Antibody variants against the addiction module toxin RelE

The target, RelE: MFVLKPTNQFDKDIKLMKKRSAKNINLIKDFLFKLEIDGVSGIDKKHRPHKLVGNYKDNWEAHIKPDLLIIWFEITEEKEIILLRVGTHSDLF

The starting antibody Fv, with VH and VL each numbered sequentially: VH: QVQLVQSGAEVKKPGASVKVSCKAFGYTFTDSYIHWVRQAPGQGLEWVGWIKADAGVTNYAQKFQGRVTMTRDTSISTAYMELSRLRSDDTAVYYCARSLLYNLYFDIWGQGTMVTVSS VL: DIQMTQSPSSVSASVGDRVTIACRASESIEGSLNWYQQRPGKAPQLLIYAATNLHSGVPSRFSGSGSGTDFTLTINSLQPEDFATYYCQQYDEWPLTFGGGTKLEIK

In silico complex, binder last:
């Protein structure tokens, strides 16, 4: 089990997403539940989890759905996950 | 000028493979996904999959899983789609199309590559 | 997979007419819909993204509307260059899927 630790920006992203889509909030909750269990190892390959390059190197990205992305960082030794960003392509990039 | 330029038409026999190239011009290739979309003669559009140009991560429609391989070469800003074990119903125009990392719509399309599979 | 159903499959209209094209998703896609124009022998071109937003350079006679399962592309004051096939495309779920197309013929 990992401890999920949202950043201030992640909380803002969630707040924005709550205004937009109850469906997306439920999908995010479901994804976070699985991420909490085994980190990236618990994520279905359909979400295409991968490490980012460039400014976000060593961070993970996955597609919760085609235009719903989540970015996180894993601290495996501490069993911690830092939740960095969640949103559409337009929100994040 | 931003554009995607594809390799030329191909004629193949059933059971063969085809590899189509898609070269990007006028923008930073690694800031994009390259999608592949095919269109059989007189038919609509069918999404095949994408490759993320920076990381090389791929996502294929289940229908093509196991027969399609998408690659890219960032040094020459080129994406490739290889389709194996060709059958006659793979006859189509194959398009590459770009989406940028901050949106999910295809704003630039290649000119298309006709692939004909006949015995 | 989300099926996208377009109607009509073809339409003939005169220059200056108002034309509407419908697109229906088999389940809710909220606003995750794009529209493309494909002229004969050419690659598709983006018209509308996120159901209602005109892509840069697209004439204002084009508009998109709808949410959930029912979407409409409208062309006001039809022009000769609007002779093409129009496709809707959803991006709510993998695989991305297109409607069957609507062929618009100018009389």

All structures and binding outcomes described here are computed, and none comes from a measurement.

1. What happens on changing VH serine 99 to glutamine, at a CDR-H3 position where the serine has no lasting contact with the target? Prediction: The swap is expected to be advantageous, and this design becomes the baseline. VH Gln99 just brushes the target's His89. Elsewhere, VL Trp94 comes to rest against the target's His63, while VH Tyr102 loses its backbone hydrogen bond to the target's Ser90. The longer side chain may adjust how the antibody sits, though so light a touch does not fully explain the gain.

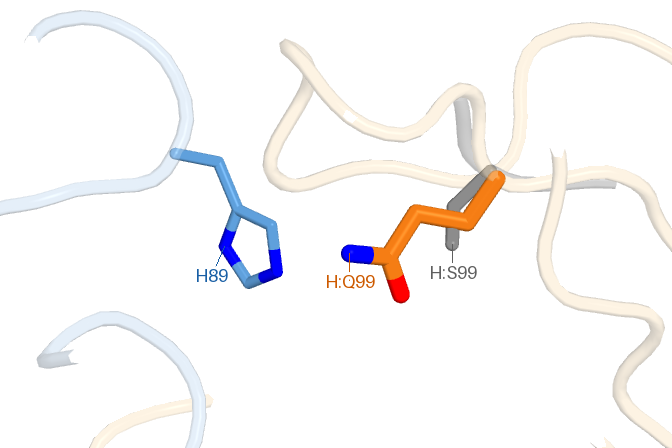
VH serine 99 to glutamine beside the target's His89, with the old side chain in gray, the new one in orange and the target residue in blue. Here and below, any dashes link polar atoms that lie close in one sampled model; the text goes by what most predictions agree on, which may be fewer bonds.

2. How does a design fare that changes VH alanine 55 to valine, VH tyrosine 102 to lysine and VL glutamate 93 to aspartate? In the baseline, the alanine grazes the target's His50 and Lys51, the tyrosine lies against its Phe93, and the glutamate just reaches its Pro66. Prediction: This design is expected to be a stronger binder, and all three swaps pass into the baseline. VH Val55 sits against the target's His50 and Val53, while VH Lys102 and VL Asp93 keep the contacts of the residues they replace. A branched hydrophobic group plausibly covers that target loop better than a methyl does, but no single swap can be given the credit.

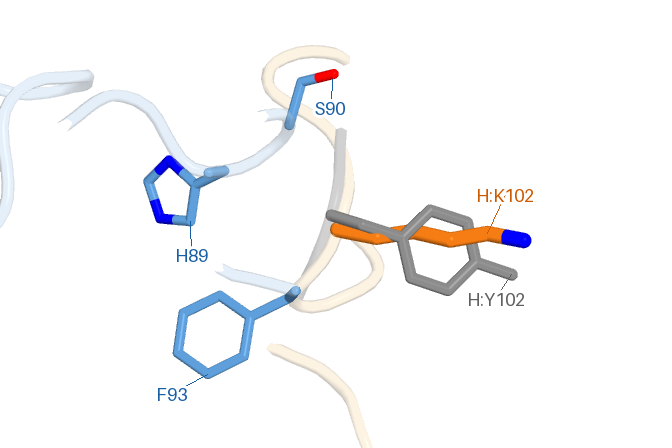
VH tyrosine 102 to lysine, with the target's His89, Ser90 and Phe93.

3. In CDR-H1, VH Tyr33 rests against the target's His63 and His89 and hydrogen-bonds to the latter. What is the effect of changing VH tyrosine 33 to phenylalanine? Prediction: The swap is predicted to be damaging, so the tyrosine stays. VH Phe33 retains only a faint contact with the target's His63. Packing is also lost between VH Trp50 and that histidine, between VL Tyr91 and the target's Asp67, and between VL Leu96 and the target's Pro66. Since phenylalanine lacks only the hydroxyl, that group probably anchors the ring and helps seat the surrounding interface.

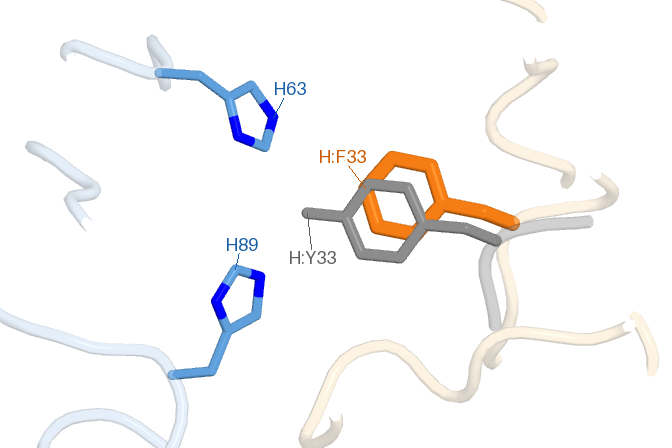
VH tyrosine 33 to phenylalanine, with the target's His63 and His89.

4. What follows from changing VH leucine 104 to alanine, where the leucine in CDR-H3 presses against the target's Asp67? Prediction: The design is expected to be a much stronger binder and becomes the baseline. VH Ala104 still meets the target's Asp67, so the contacts alone do not account for the size of the gain. One possibility is that a bulky hydrophobic side chain crowds the charged aspartate or shields it from water, whereas a methyl group fits comfortably.

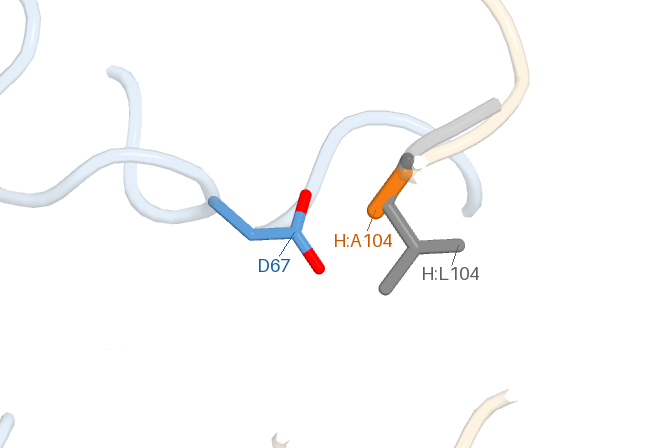
VH leucine 104 to alanine, next to the target's Asp67.

5. What if a design combines VH valine 57 to glycine, VH lysine 102 to proline and VL tryptophan 94 to leucine? The valine lies against the target's Arg48 and His50, the lysine against its Phe93 and the tryptophan against its Pro66. The lysine's backbone also hydrogen-bonds to that of the target's Ser90. Prediction: The combination is predicted to be severely damaging, and the baseline stands. VH Gly57 has no stable contact, and VH Trp50 leaves the target's Arg48. VH Pro102 touches the target's His89 and Ser90 without the backbone bond, while VL Leu94 stays on its Pro66. New contacts do not compensate: VH Trp50 meets the target's Pro66, VH Lys52 hydrogen-bonds to its His63, and VH Asn59 to its Lys46 backbone. Glycine removes packing surface and proline lacks a backbone NH, so either may contribute, as may the loss of the tryptophan ring.

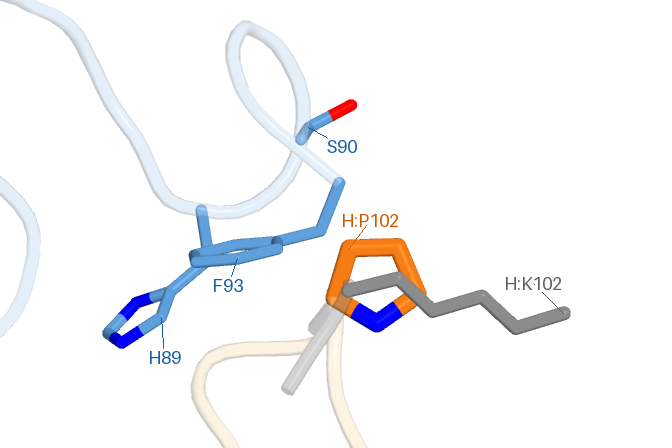
VH lysine 102 to proline, with the target's His89, Ser90 and Phe93.

6. VH Val55 covers the target's His50 and Val53, VH Gln99 brushes its His89, and VL Trp94 rests on its Pro66. What comes of changing VH valine 55 to asparagine, VH glutamine 99 to aspartate and VL tryptophan 94 to tyrosine? Prediction: A much weaker binder is expected, and none of the swaps is kept. VH Asn55 trades packing for a hydrogen bond to the backbone of the target's Lys51, VH Asp99 makes no lasting contact, and VL Tyr94 remains on the proline. The salt bridge from VH Lys52 to the target's Glu61 disappears, as does the backbone bond from VH Lys102 to its Ser90. These losses probably outweigh the new bond, though each swap's share is unknown.

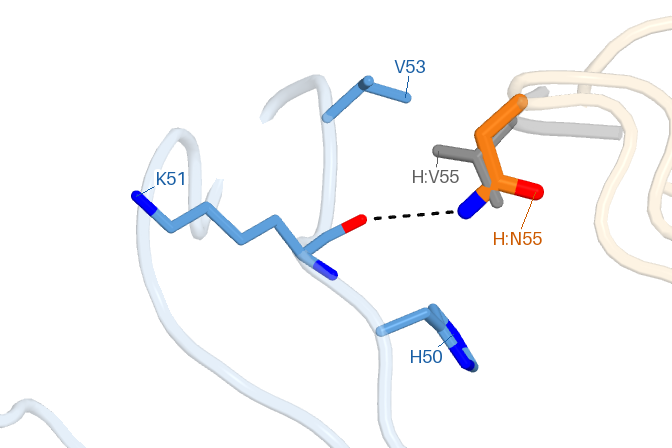
VH valine 55 to asparagine, with the target's His50, Lys51 and Val53.

7. VH Leu101 only skims the target's His89 and Phe93. How does changing VH leucine 101 to asparagine turn out? Prediction: The swap is predicted to be tolerated, with no clear difference, and the baseline keeps leucine. VH Asn101 skims the same residues. A polar side chain doing as well as a hydrophobic one suggests that little of this position is buried against the target.

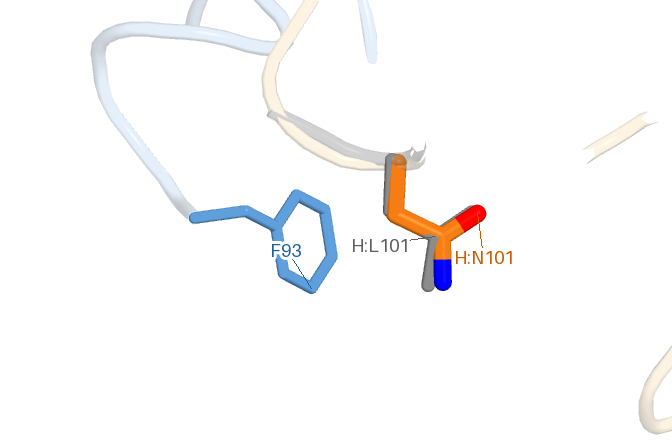
VH leucine 101 to asparagine, near the target's Phe93.

8. What is the result of changing VH tyrosine 33 to leucine, VH tryptophan 50 to glutamine and VL tryptophan 94 to methionine together? The tyrosine both touches and hydrogen-bonds to the target's His63 and His89, VH Trp50 lies against its Arg48 and His63, and VL Trp94 against its Pro66. Prediction: This design is expected to be a far weaker binder and is set aside. Neither VH Leu33 nor VH Gln50 stays in contact with the target, and VH Lys102 loses its backbone bond to the target's Ser90. VL Met94 still meets the proline. Broad aromatic rings suit the flat faces of histidine and arginine, so the VH swaps are likely contributors, although this design does not isolate them.

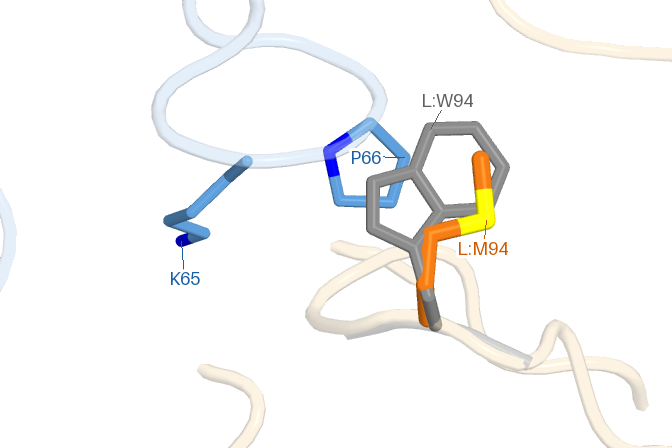
VL tryptophan 94 to methionine, with the target's Lys65 and Pro66.

9. In CDR-H2, VH Asn59 sits against the target's Arg48. What does changing VH asparagine 59 to histidine do? Prediction: It is expected to be tolerated without a gain, leaving the baseline as it is. VH His59 sits against the same arginine. Both side chains end in a flat polar group, which may let them serve equally well there.

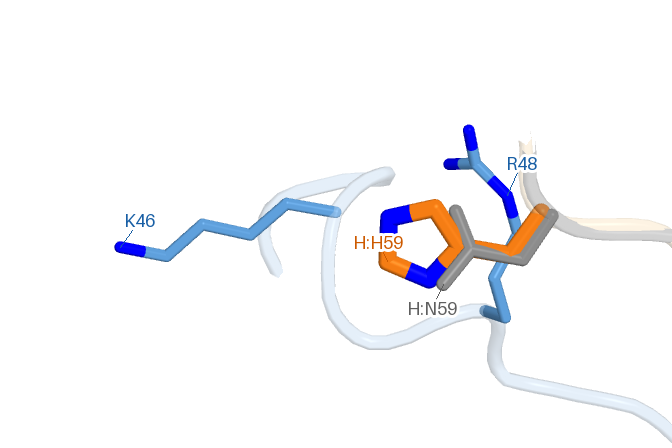
VH asparagine 59 to histidine, with the target's Lys46 and Arg48.

10. What about changing VL tyrosine 91 to lysine, where the tyrosine in CDR-L3 leans on the target's Asp67? Prediction: The swap is predicted to be damaging and is not carried forward. VL Lys91 contacts the target's Pro66 instead and forms no salt bridge with the aspartate. The rigid ring probably offers a fit that a flexible chain cannot reproduce, even one with a complementary charge.

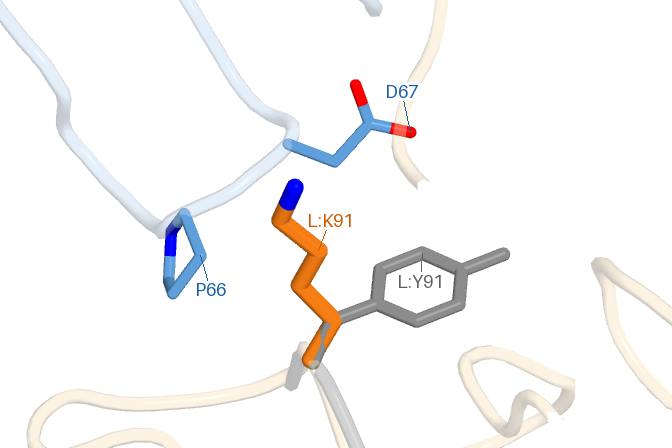
VL tyrosine 91 to lysine, with the target's Pro66 and Asp67.

11. How does the design respond to changing VH leucine 101 to tyrosine, given the leucine's light contact with the target's His89 and Phe93? Prediction: It is expected to bind about as well as the baseline, which is retained. VH Tyr101 settles against the target's Phe93, but neighboring VH Lys102 loses its backbone bond to the target's Ser90. The added packing and the lost bond may offset each other, or both may matter little.

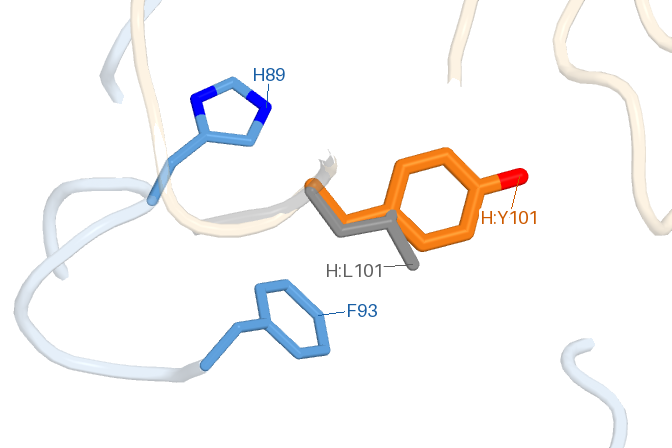
VH leucine 101 to tyrosine, with the target's His89 and Phe93.

12. VH Asp54 in CDR-H2 makes only glancing contact with the target's Val53. What happens on changing VH aspartate 54 to glycine? Prediction: The swap is predicted to be neutral, and aspartate remains in the baseline. VH Gly54 has no stable contact with the target, which suggests that the aspartate side chain contributes little.

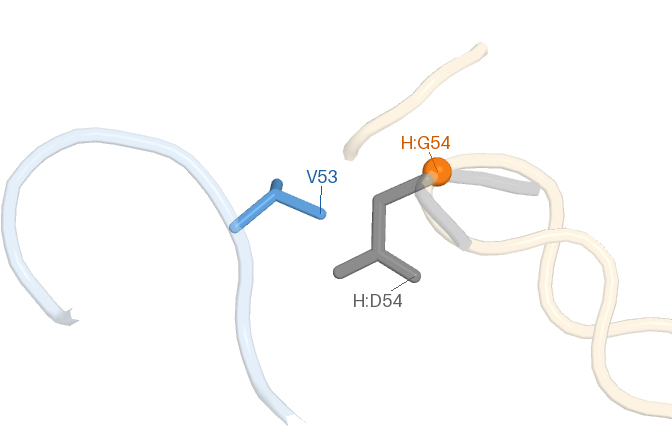
VH aspartate 54 to glycine, near the target's Val53.

13. What is the effect of changing VH valine 57 to serine, where the valine nestles against the target's Arg48 and His50? Prediction: The design is expected to be a weaker binder, so the valine stays. VH Ser57 keeps contact with the histidine but loses the arginine. Valine's branched hydrophobic side chain seems to span both loop residues in a way that the smaller, polar serine cannot. This agrees with the contacts lost by glycine in design 5.

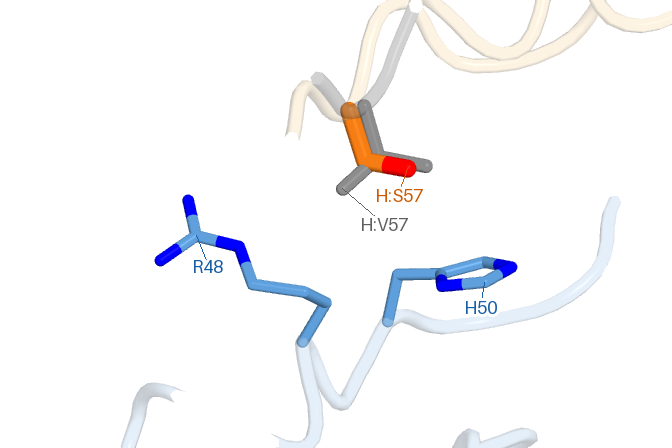
VH valine 57 to serine, with the target's Arg48 and His50.

14. How do VH tyrosine 33 to threonine, VH asparagine 103 to aspartate and VL leucine 96 to arginine fare together? In the baseline, the tyrosine packs and hydrogen-bonds with the target's His63 and His89, the asparagine grazes its His89, and the leucine rests on its Pro66. Prediction: Together they are predicted to be severely damaging, and the baseline is unchanged. The antibody cannot be placed reliably on the target, so no new contacts can be described. Losing the tyrosine probably contributes, given design 3, and the added charges may also fit poorly, but these effects cannot be separated.

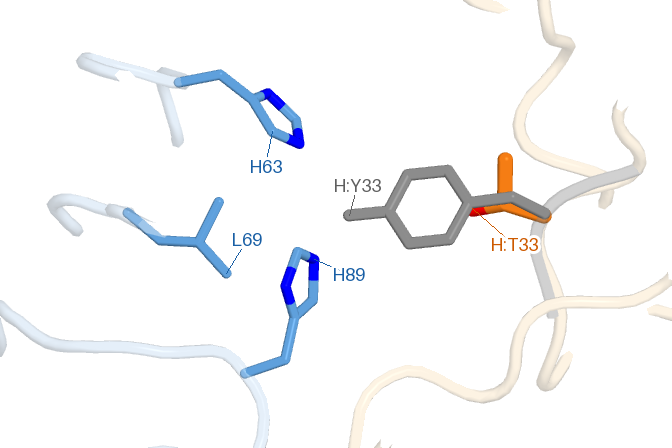
VH tyrosine 33 to threonine, overlaid on the baseline's pose, with the target's His63, Leu69 and His89.

15. What comes of changing VH leucine 101 to isoleucine, where the leucine just reaches the target's His89 and Phe93? Prediction: The swap is expected to be tolerated but no better, and it is not adopted. VH Ile101 lies more fully against the target's Phe93. Taken with asparagine and tyrosine, this suggests that the position accepts varied side chains and gains little from closer contact with that ring.

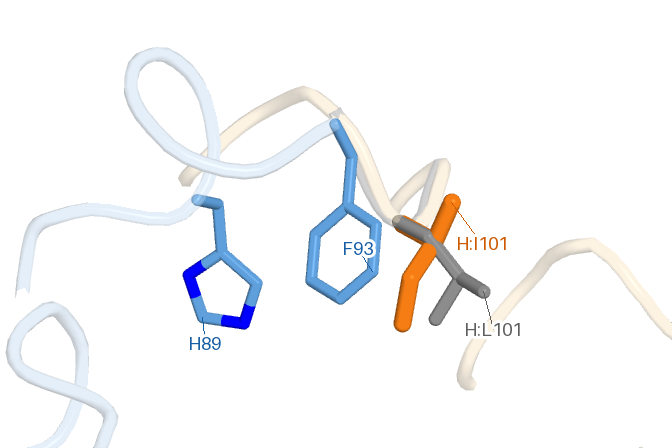
VH leucine 101 to isoleucine, with the target's His89 and Phe93.

16. VH Asp54 brushes the target's Val53. What follows from changing VH aspartate 54 to glutamate? Prediction: Binding is predicted to be essentially unchanged, and the baseline holds. The longer VH Glu54 rests against the target's Val53, while VH Val55 loses its packing with the target's His50. Contact appears to be redistributed without benefit, consistent with the neutral result for glycine.

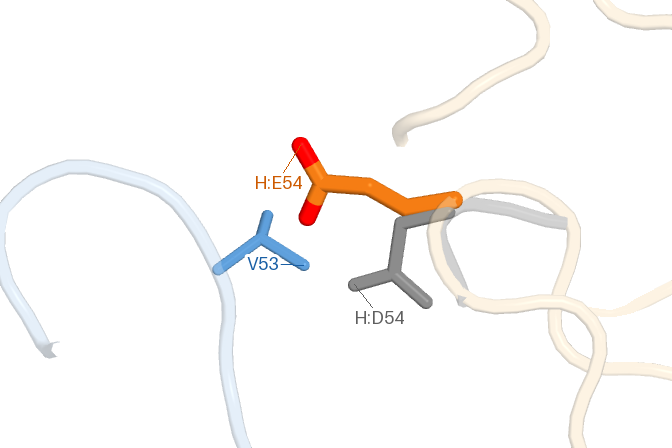
VH aspartate 54 to glutamate, beside the target's Val53.

The best design overall is design 4, which is expected to be a much stronger binder than the start and has a confidently modelled interface. It carries VH alanine 55 to valine, VH serine 99 to glutamine, VH tyrosine 102 to lysine, VH leucine 104 to alanine and VL glutamate 93 to aspartate.

Its sequence: VH: QVQLVQSGAEVKKPGASVKVSCKAFGYTFTDSYIHWVRQAPGQGLEWVGWIKADVGVTNYAQKFQGRVTMTRDTSISTAYMELSRLRSDDTAVYYCARQLLKNAYFDIWGQGTMVTVSS VL: DIQMTQSPSSVSASVGDRVTIACRASESIEGSLNWYQQRPGKAPQLLIYAATNLHSGVPSRFSGSGSGTDFTLTINSLQPEDFATYYCQQYDDWPLTFGGGTKLEIK

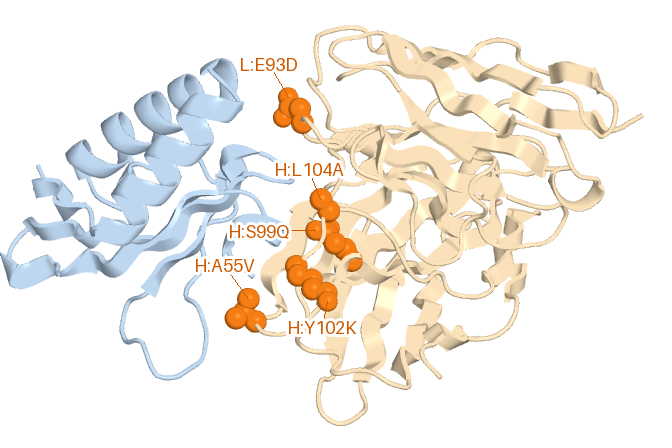
The whole final complex, with RelE in pale blue, the antibody in pale orange and the side chains that differ from the start as orange spheres.

What does RelE want from a binder? The predictions favor an aromatic core: tyrosine at VH 33, with its hydroxyl, against the target's His63 and His89, tyrosine at VL 91 against its Asp67, and probably tryptophan at VH 50 against its Arg48 and His63. They favor a small side chain at VH 104, glutamine over serine at VH 99, and valine against the target's loop from Arg48 to Val53, at VH 57 and, less certainly, VH 55.

The best model also has salt bridges from VH Lys52 to the target's Glu61 and from VL Asp92 to its Lys23 and Lys65. VL Glu30 hydrogen-bonds to the target's Ser21 and the VH Lys102 backbone to its Ser90, while VL Trp94 and VL Leu96 cover its Pro66. None of these positions is tested alone.

VH 54, 59 and 101 tolerate the swaps tried, without predicted gain. The predictions argue against removing the VH Tyr33 hydroxyl, shrinking VH Val57, putting lysine at VL 91 or keeping a bulky leucine at VH 104.